Interviewer: The target is a leucyl aminopeptidase from the DPANN group.

Target sequence: MDSRACIDWLEKKNLLDTCKTYSTYLKGVFKDCLKAKNESILIIGDTGYDRKCVAAVLAGSYYFAAKKLGLHPRIFFQMPKLRGDIADKSIIDAINYLGEKSILLLASSNRLGSLRGITKSYRHFCRKRNMRFVTTPSLGHIETRDFKELVKTINIDYPEIQRAHRKLKVVIEKGTDLHVRTKVGTDLHMKIDVANIKSADGNYTKPGSGGNLPAGEVYFPPKKKSVNGRVVIDGSLRNRYGTTIIKNPITLIIKNGDLIDIQGKEEAKLLEETILWAERNSKYPWGIRKVCEFGIGLNPKAKIIGSTIIDEKALGTAHIAFGSNNWFGGSIFAMTHLDQVFRNPKITVDGKLLSI

Starting minibinder sequence: SELREVVKELVEDTPEIGKVDVDKLNEKQMIKVAFRILRYESKDVQIDLYDYPELYEKLEQSSYFYSEFEDREEEEKKQ

Computed backbone of the complex, before any changes:
């Protein structure tokens, strides 16, 4: 679906005015995150699901924001893509046509789809051509009426949040032992893998670079077998059906990097069901219960709304994930990556309390 | 094999690791090359293994093996 067809589709769905209205609050993506000037700009969205068209509305809002800034955007839609799906031929061709230093914006209900045949990943493609990019996956779980919450989370003071990321990363990079506690019973220890600390800070101005929006997390894969203790999950819970806002907190018991017990009510049963489902559907399930990530939310406008990509960014939260981490420096290959968000962490690195 | 064709594709798209004649490699050697590519790329580039199902199962299995080997070596150094 080319640019004219995308605009017609948005109008037919009564989403066009929403895109125009919210585009004003997304100008900072082009001005601050990308520092776009005269580059070719390609915006890719998808049509989403019934009452869950956030990928389309975000892509459309980017399109009008770019137009209002006097930039040169093109916009394409496809149907939502699932695991193993190939991106539409028109999308592959549009990406492959992009020249050096072009800009790519991706808004996906789940994922873009495979670009196999032209690249192993869109990130690699962008790096090779000195392109800059922003991406937001997993939008298909957000109600269209909640699009404003996503926009608020993206419409932030980027210099300020980037300063916060640098301050935190400098301390973590020099550390060995991380200890996290909460008043509700979290007491968890781990070793920091300083070589693989990642920062989603919204600074995507360097040629060949890019990252996720919303911005606002520092995360890393803990060293193997180093995670021990308990964590009380009281924010949100990633599961096989999406993301559940926690009503009744659950306790996870971790020994030598393995999730060994899940305690609680219905949310605990849901997480256990998700893990058993993943294990039954994996030939080599050894990674499913491995702690693969610890992350810290830094975005003052993010709230727990039942979307992991937003929830994990919320200032005053941390998250722990189970499963795969091979894409950010870990050694775990698993079919799932299950983020669990908890509130009000008190974090020390080598005994020193982090200022969050 | 499908594995060989996938590994050829990844090697061709990753010239930074040097030239590799994948047709001369056995399965074990091809898996090691795939691990080398993934480790090289993990710092800046994310590969979605769901786009490479031919490779996923073998990497999942081999990841367990290499994890155990690394732990044993670390323990032996402490002794």
């Amino acid at each position: 679906m080319d640019s004219r067809a995308c605009i017609d589709w948005l109008e037919k769905k009564n989403l066009l005015d929403t895109c125009k209205t919210y585009s004003t609050y997304l100008k900072g993506v082009f001005k601050d995150c990308l520092k776009a000037k005269n580059e070719s700009i390609l915006i890719i969205g998808d049509t989403g699901y019934d009452r869950k068209c956030v990928a389309a509305v975000l892509a459309g809002s980017y399109y009008f924001a770019a137009k209002k800034l006097g930039l040169h955007p093109r916009i394409f839609f496809q149907m939502p893509k699932l695991r193993g799906d190939i991106a539409d031929k028109s999308i592959i061709d549009a990406i492959n046509y992009l020249g050096e230093k072009s800009i790519l914006l991706l808004a996906s209900s789940n994922r873009l789809g495979s670009l196999r045949g032209i690249t192993k990943s869109y990130r690699h493609f962008c790096r090779k051509r000195n392109m800059r990019f922003v991406t937001t996956p997993s939008l298909g779980h957000i109600e269209t009426r909640d699009f404003k919450e996503l926009v608020k989370t993206i419409n932030i003071d980027y210099p300020e949040i980037q300063r916060a990321h640098r301050k935190l990363k400098v301390v973590i990079e020099k550390g060995t032992d991380l200890h996290v506690r909460t008043k509700v019973g979290t007491d968890l220890h781990m070793k920091i893998d300083v070589a693989n600390i990642k920062s989603a800070d919204g600074n995507y101005t360097k040629p060949g670079s890019g990252g996720n929006l919303p911005a606002g997390e520092v995360y890393f894969p803990p060293k193997k077998k180093s995670v021990n203790g308990r964590v009380v999950i009281d924010g949100s819970l990633r599961n096989r059906y999406g993301t559940t806002i926690i009503k009744n907190p659950i306790t996870l018991i971790i020994k030598n990097g393995d999730l060994i017990d899940i305690q609680g009510k219905e949310e605990a049963k849901l997480l256990e069901e998700t893990i058993l489902w993943a294990e039954r559907n994996s030939k080599y399930p050894w990674g499913i219960r491995k702690v693969c990530e610890f992350g810290i939310g830094l975005n003052p406008k993010a709230k727990i709304i039942g979307s992991t990509i937003i929830d994990e960014k919320a200032l005053g939260t941390a998250h722990i994930a189970f499963g795969s981490n091979n894409w950010f420096g870990g050694s775990i290959f698993a079919m799932t990556h299950l983020d669990q968000v908890f509130r009000n962490p008190k974090i020390t690195v080598d005994g020193k309390l982090l200022s969050i | 094999s499908e594995l060989r064709e996938v590994v050829k594709e990844l090697v061709e798209d990753t010239p930074e690791i040097g030239k590799v004649d994948v047709d001369k490699l056995n399965e074990k050697q091809m898996i090691k090359v795939a691990f080398r590519i993934l480790r090289y790329e993990s710092k800046d580039v994310q590969i979605d293994l769901y786009d490479y199902p031919e490779l996923y199962e073998k990497l999942e299995q081999s990841s367990y093996f290499y994890s155990e080997f690394e732990d044993r070596e670390e323990e032996e150094k402490k002794q």

Designer: Every structure and binding effect we discuss is a computational prediction, not a measurement.

Interviewer: If we make the Q61K/S62A swaps in the binder, does it hold the target any differently?

Designer: Yes, it's predicted to hold on better, and becomes the reference, our best design so far. In the binder's third helix, K61 rests against target Y284 as the glutamine did, while position 62 makes no lasting contact either way. The binder shifts, bringing its Y56 against target F333 and parting its E9 from target R116. That repositioning may help, but neither swap can take the credit alone.

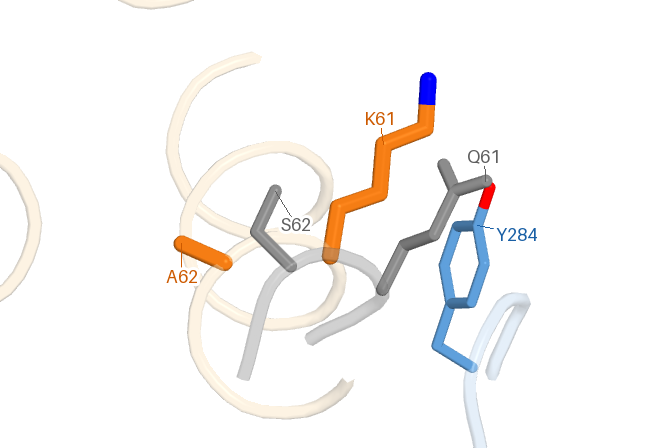
Q61K/S62A beside target Y284, with old side chains gray, new ones orange and target residues blue. The close-ups each come from a single predicted structure, whose polar contacts are dashed; the description keeps to bonds found in a majority of the models.

Interviewer: How does L38V/Y64F stack up against the reference?

Designer: Behind it in predicted binding, with no reliable placement on the target. L38, in the second helix, lies against target F333, and Y64, in the third, against target W286. Valine shortens the reach and phenylalanine removes a hydroxyl; either might unsettle the fit against those rings.

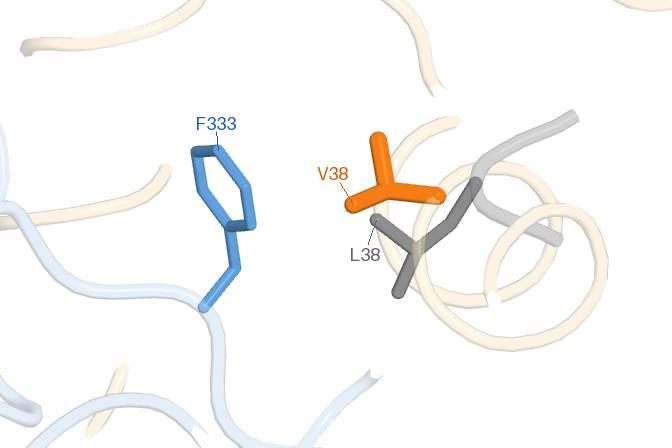
L38V near target F333, with the variant overlaid on the earlier design's pose.

Interviewer: Does K19E/E68K make it a better binder?

Designer: No, it's predicted to be no different. Loop position 19 and third-helix position 68 have no lasting target contact with either charge, which probably explains the indifference.

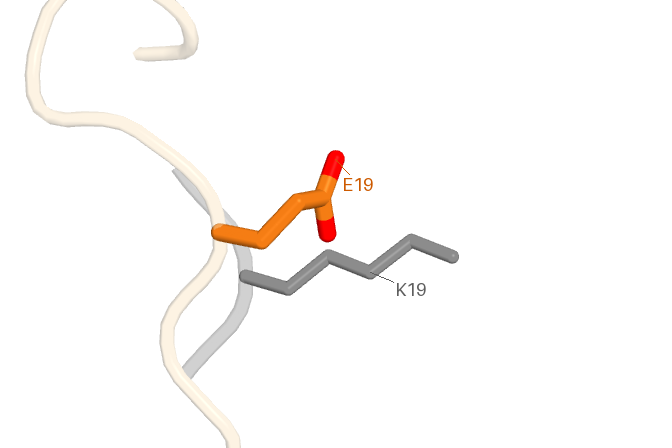
K19E, with no target residue close enough to draw.

Interviewer: Can you tell me whether E41D/K61E makes it weaker?

Designer: Not weaker, just equivalent in the model. In the second helix, the shorter D41 loses the salt bridge to target K120, but binder E9 and D13 pair with that lysine instead, perhaps compensating. E61 still leans on target Y284 and adds a hydrogen bond to it.

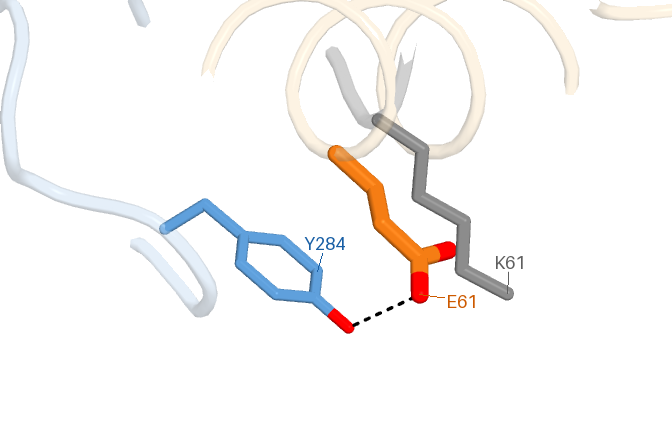
K61E beside target Y284.

Interviewer: Does Y66E/D71G do anything to binding?

Designer: Yes, it's predicted to weaken it, leaving the binder's position uncertain. In the third helix, Y66 touches target S331, and D71 forms salt bridges with target K224 and K225. The swaps remove both the ring and that acid, and glycine tends to loosen helices, so there are several plausible causes.

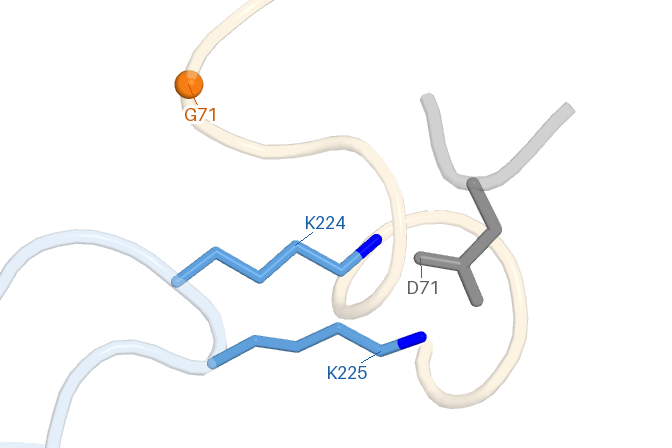
D71G near target K224 and K225, with the variant overlaid on the earlier design's pose.

Interviewer: Does Y50D/K61E weaken or strengthen binding?

Designer: Neither; predicted binding is steady. Y50, in the loop before the third helix, lies against target R83. D50 instead touches target R111 and makes a backbone hydrogen bond with target G84, while E61 again bonds to target Y284. This arginine-rich patch seems to accommodate an acid as well as a ring.

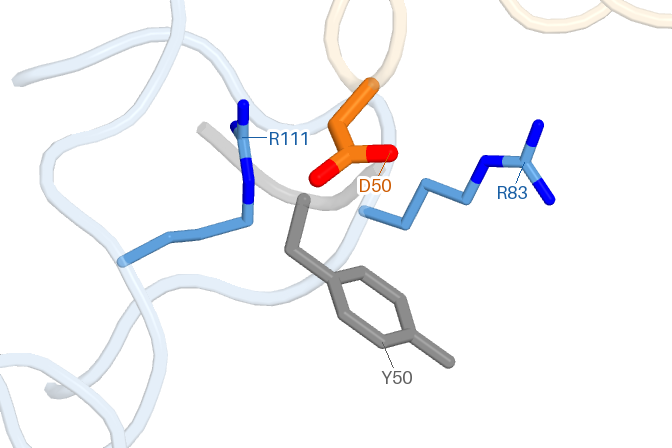
Y50D near target R83 and R111, with the old binder overlaid on the new pose.

Interviewer: With R39A/L59T, does the hold change?

Designer: Yes, it's predicted to lose hold, and no dependable binding arrangement emerges. R39, in the second helix, only grazes target N326, G329 and G330, but L59, in the third, sits against target F333. I suspect the smaller, polar threonine covers that ring poorly, though the two swaps aren't separated.

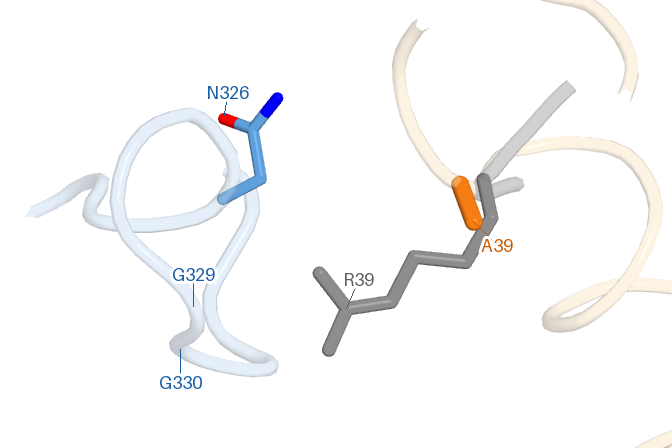
R39A near target N326, G329 and G330, with the variant overlaid on the earlier design's pose.

Interviewer: Where does V45T/E60W stand against the reference?

Designer: Behind it computationally, without a trustworthy placement. V45, in the second helix, touches target S121. E60, in the third, fits against target Y284 and F333 and hydrogen-bonds to the Y284 backbone. Tryptophan may be too bulky there, or threonine too polar at 45.

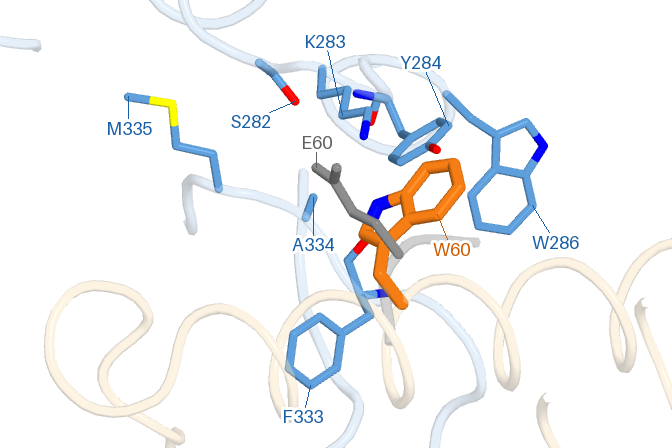
E60W among target residues including Y284, W286 and F333.

Interviewer: Is R39V/L49F a better binder?

Designer: No, the prediction is much the same. R39 and the loop residue L49 only skim the target, the latter at N281 and M335, and neither replacement makes lasting contact. So R39 looks dispensable, which strengthens my suspicion of L59T earlier.

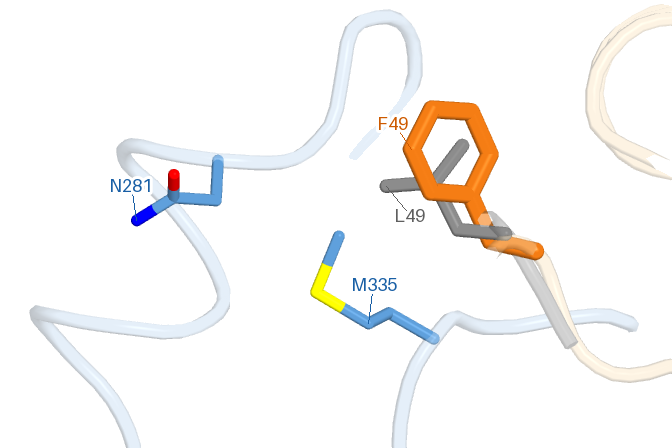
L49F near target N281 and M335.

Interviewer: I wonder whether Y56I/E57L makes a weaker binder.

Designer: Yes, weaker in the model, with no convincing position on the target. Early in the third helix, Y56 lies against target F333, A334 and M335 and hydrogen-bonds to the M335 backbone, while E57 forms a salt bridge with target K283. The replacements are greasy, but their side chains can't make those polar links, and isoleucine lacks tyrosine's broad face.

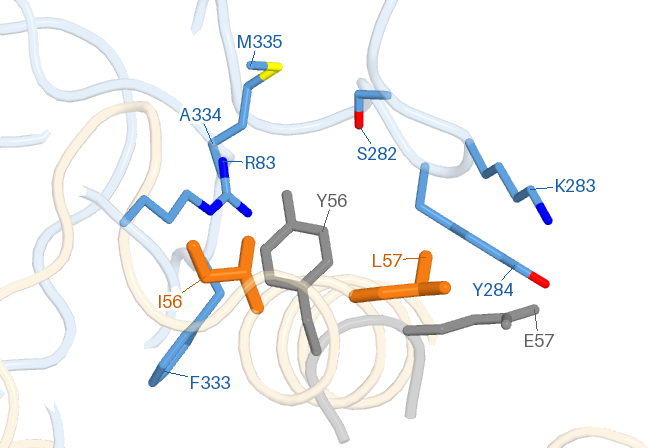
Y56I/E57L near target K283, F333, A334 and M335.

Interviewer: Does E41Y/E68K affect binding at all?

Designer: Yes, it's predicted to strengthen it greatly, and this becomes the reference, on top of Q61K/S62A. E41 had a salt bridge with target K120. Y41 hydrogen-bonds to that lysine and nestles against both it and target F333, linking the two patches. Nearby, binder V45 gains contact with target K120, and binder Q46 bonds to target R127. K68 still has no lasting contact and was part of a neutral pair earlier, so tyrosine is the likelier cause, though it isn't tested alone.

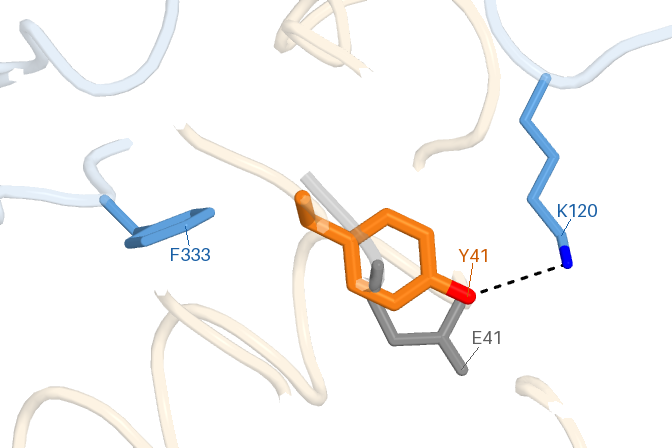
E41Y with target K120 and F333.

Interviewer: Does V45H/S63L strengthen or weaken binding?

Designer: It weakens predicted binding sharply. V45 sits against target K120 and H124; histidine hydrogen-bonds to H124 but leaves K120. In the third helix, L63 still touches target W286 and F333 but lacks serine's hydrogen bond to W286. Binder Y41 also loses its hold on target K120, so the larger side chains may be displacing a useful arrangement.

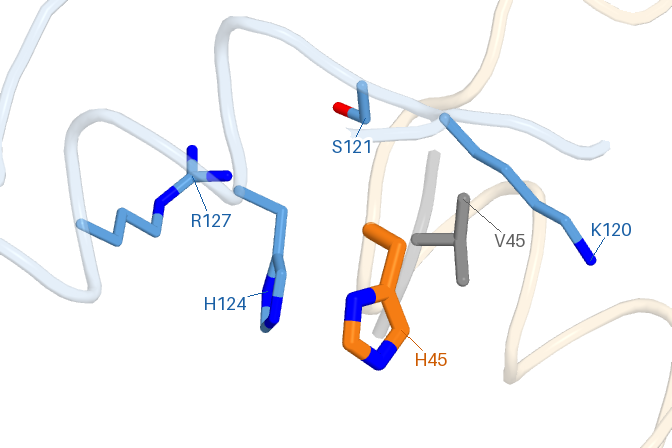
V45H among target K120, S121, H124 and R127.

Interviewer: If we swap in D44E/E60M, does it hold on differently?

Designer: Not really; the modelled hold is as before. Position 44, in the second helix, bonds to target R127 through its backbone, which the swap preserves. M60 gives up glutamate's contacts with target S282 and Y284, but stays against F333 and A334 and reaches M335. A flexible chain seems to suffice there, even uncharged.

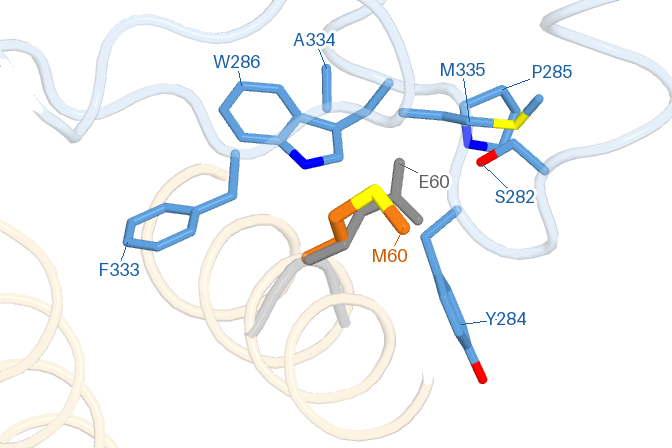
E60M among target residues including S282, Y284, F333, A334 and M335.

Interviewer: How does P53A/E57A compare with the reference?

Designer: It falls behind in the prediction. P53, at the start of the third helix, rests on target G84, whereas alanine touches R83. E57 only brushes target K283 by now, and A57 makes no lasting contact. Elsewhere, binder Y41 and Q46 lose hydrogen bonds to target K120 and R127. Proline's rigidity may help position the preceding loop.

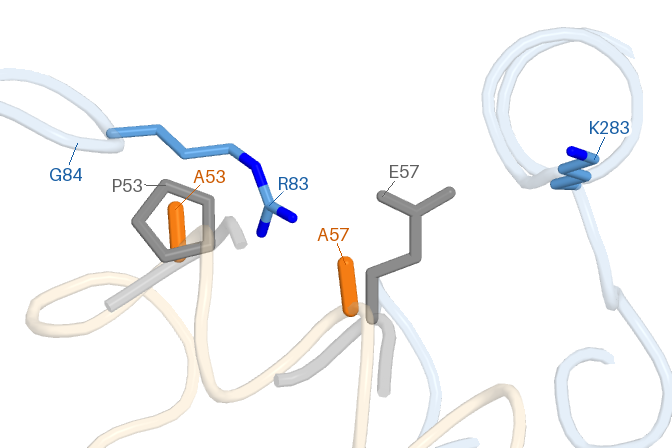
P53A/E57A near target R83, G84 and K283.

Interviewer: Does D44Q/D48E make a better binder?

Designer: No, predicted binding is about the same. Q44 keeps the backbone bond to target R127. In the loop, the longer E48 trades aspartate's salt bridge with target R111 for one with R123, apparently an even exchange.

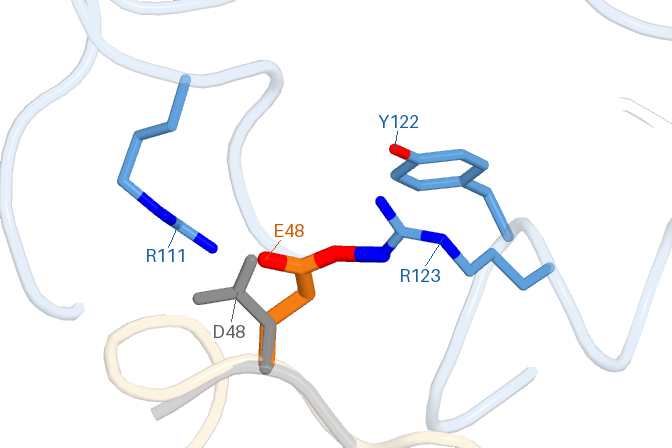
D48E near target R111, Y122 and R123.

Interviewer: Could you tell me if L38F/E70H weakens the binder?

Designer: Yes, it's expected to bind more weakly. F38 touches target F333 as leucine did, but binder Y41 and S63 lose contact with that ring, suggesting crowding. In the third helix, H70 only grazes target K224, where glutamate made a salt bridge. Either change could be responsible.

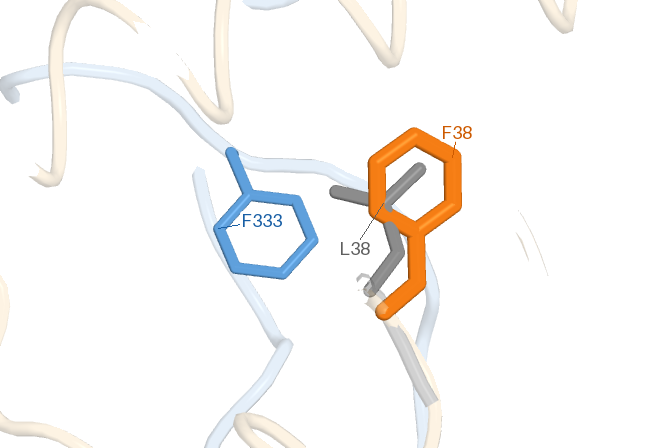
L38F beside target F333.

Interviewer: Does V45D/K61E do anything to binding?

Designer: Yes, it weakens predicted binding. D45 gains a salt bridge with target R123 but abandons valine's contacts with K120 and H124, and binder Y41 again comes away from K120. E61 bonds to target Y284 as it did in the neutral pairs, so the aspartate is the likelier cause.

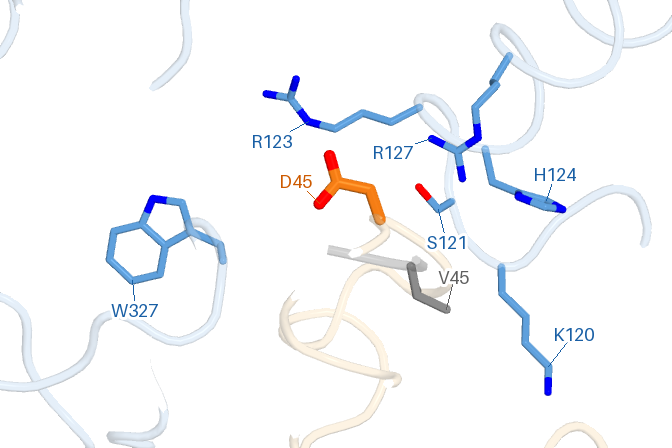
V45D among target residues including K120, R123 and H124.

Interviewer: Which design comes out best overall?

Designer: The one carrying E41Y/Q61K/S62A/E68K. It's predicted to bind far better than the start, with a confidently modelled interface.

Final sequence: SELREVVKELVEDTPEIGKVDVDKLNEKQMIKVAFRILRYYSKDVQIDLYDYPELYEKLEKASYFYSKFEDREEEEKKQ

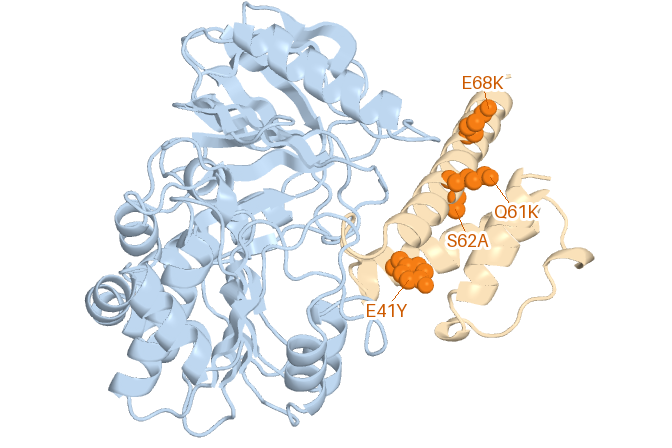
The final complex, with the target pale blue, the binder pale orange and side chains that differ from the start as orange spheres.

Interviewer: What does this target want from a binder?

Designer: The predictions favor close cover of target F333 and K120. Binder Y41 spans both, with a ring for packing and a hydroxyl for bonding. Leucines at 38 and 59 and tyrosine at 56 surround F333, while a compact, nonpolar valine at 45 meets K120 and H124. Against target Y284 and W286, they favor a flexible residue at 60, a small hydrogen-bonding serine at 63 and tyrosine at 64. They also favor keeping P53, and acids at binder 48, 70 and 71 facing the target's arginines and lysines. Binder positions 19, 39, 44, 49, 50, 61 and 68 look more forgiving.

Since the swaps come in pairs, each preference is an inference. Still, the predictions argue against resizing the leucines beside F333, adding bulk at 60 or 63, or putting a polar residue at 45, even for a new hydrogen bond or salt bridge.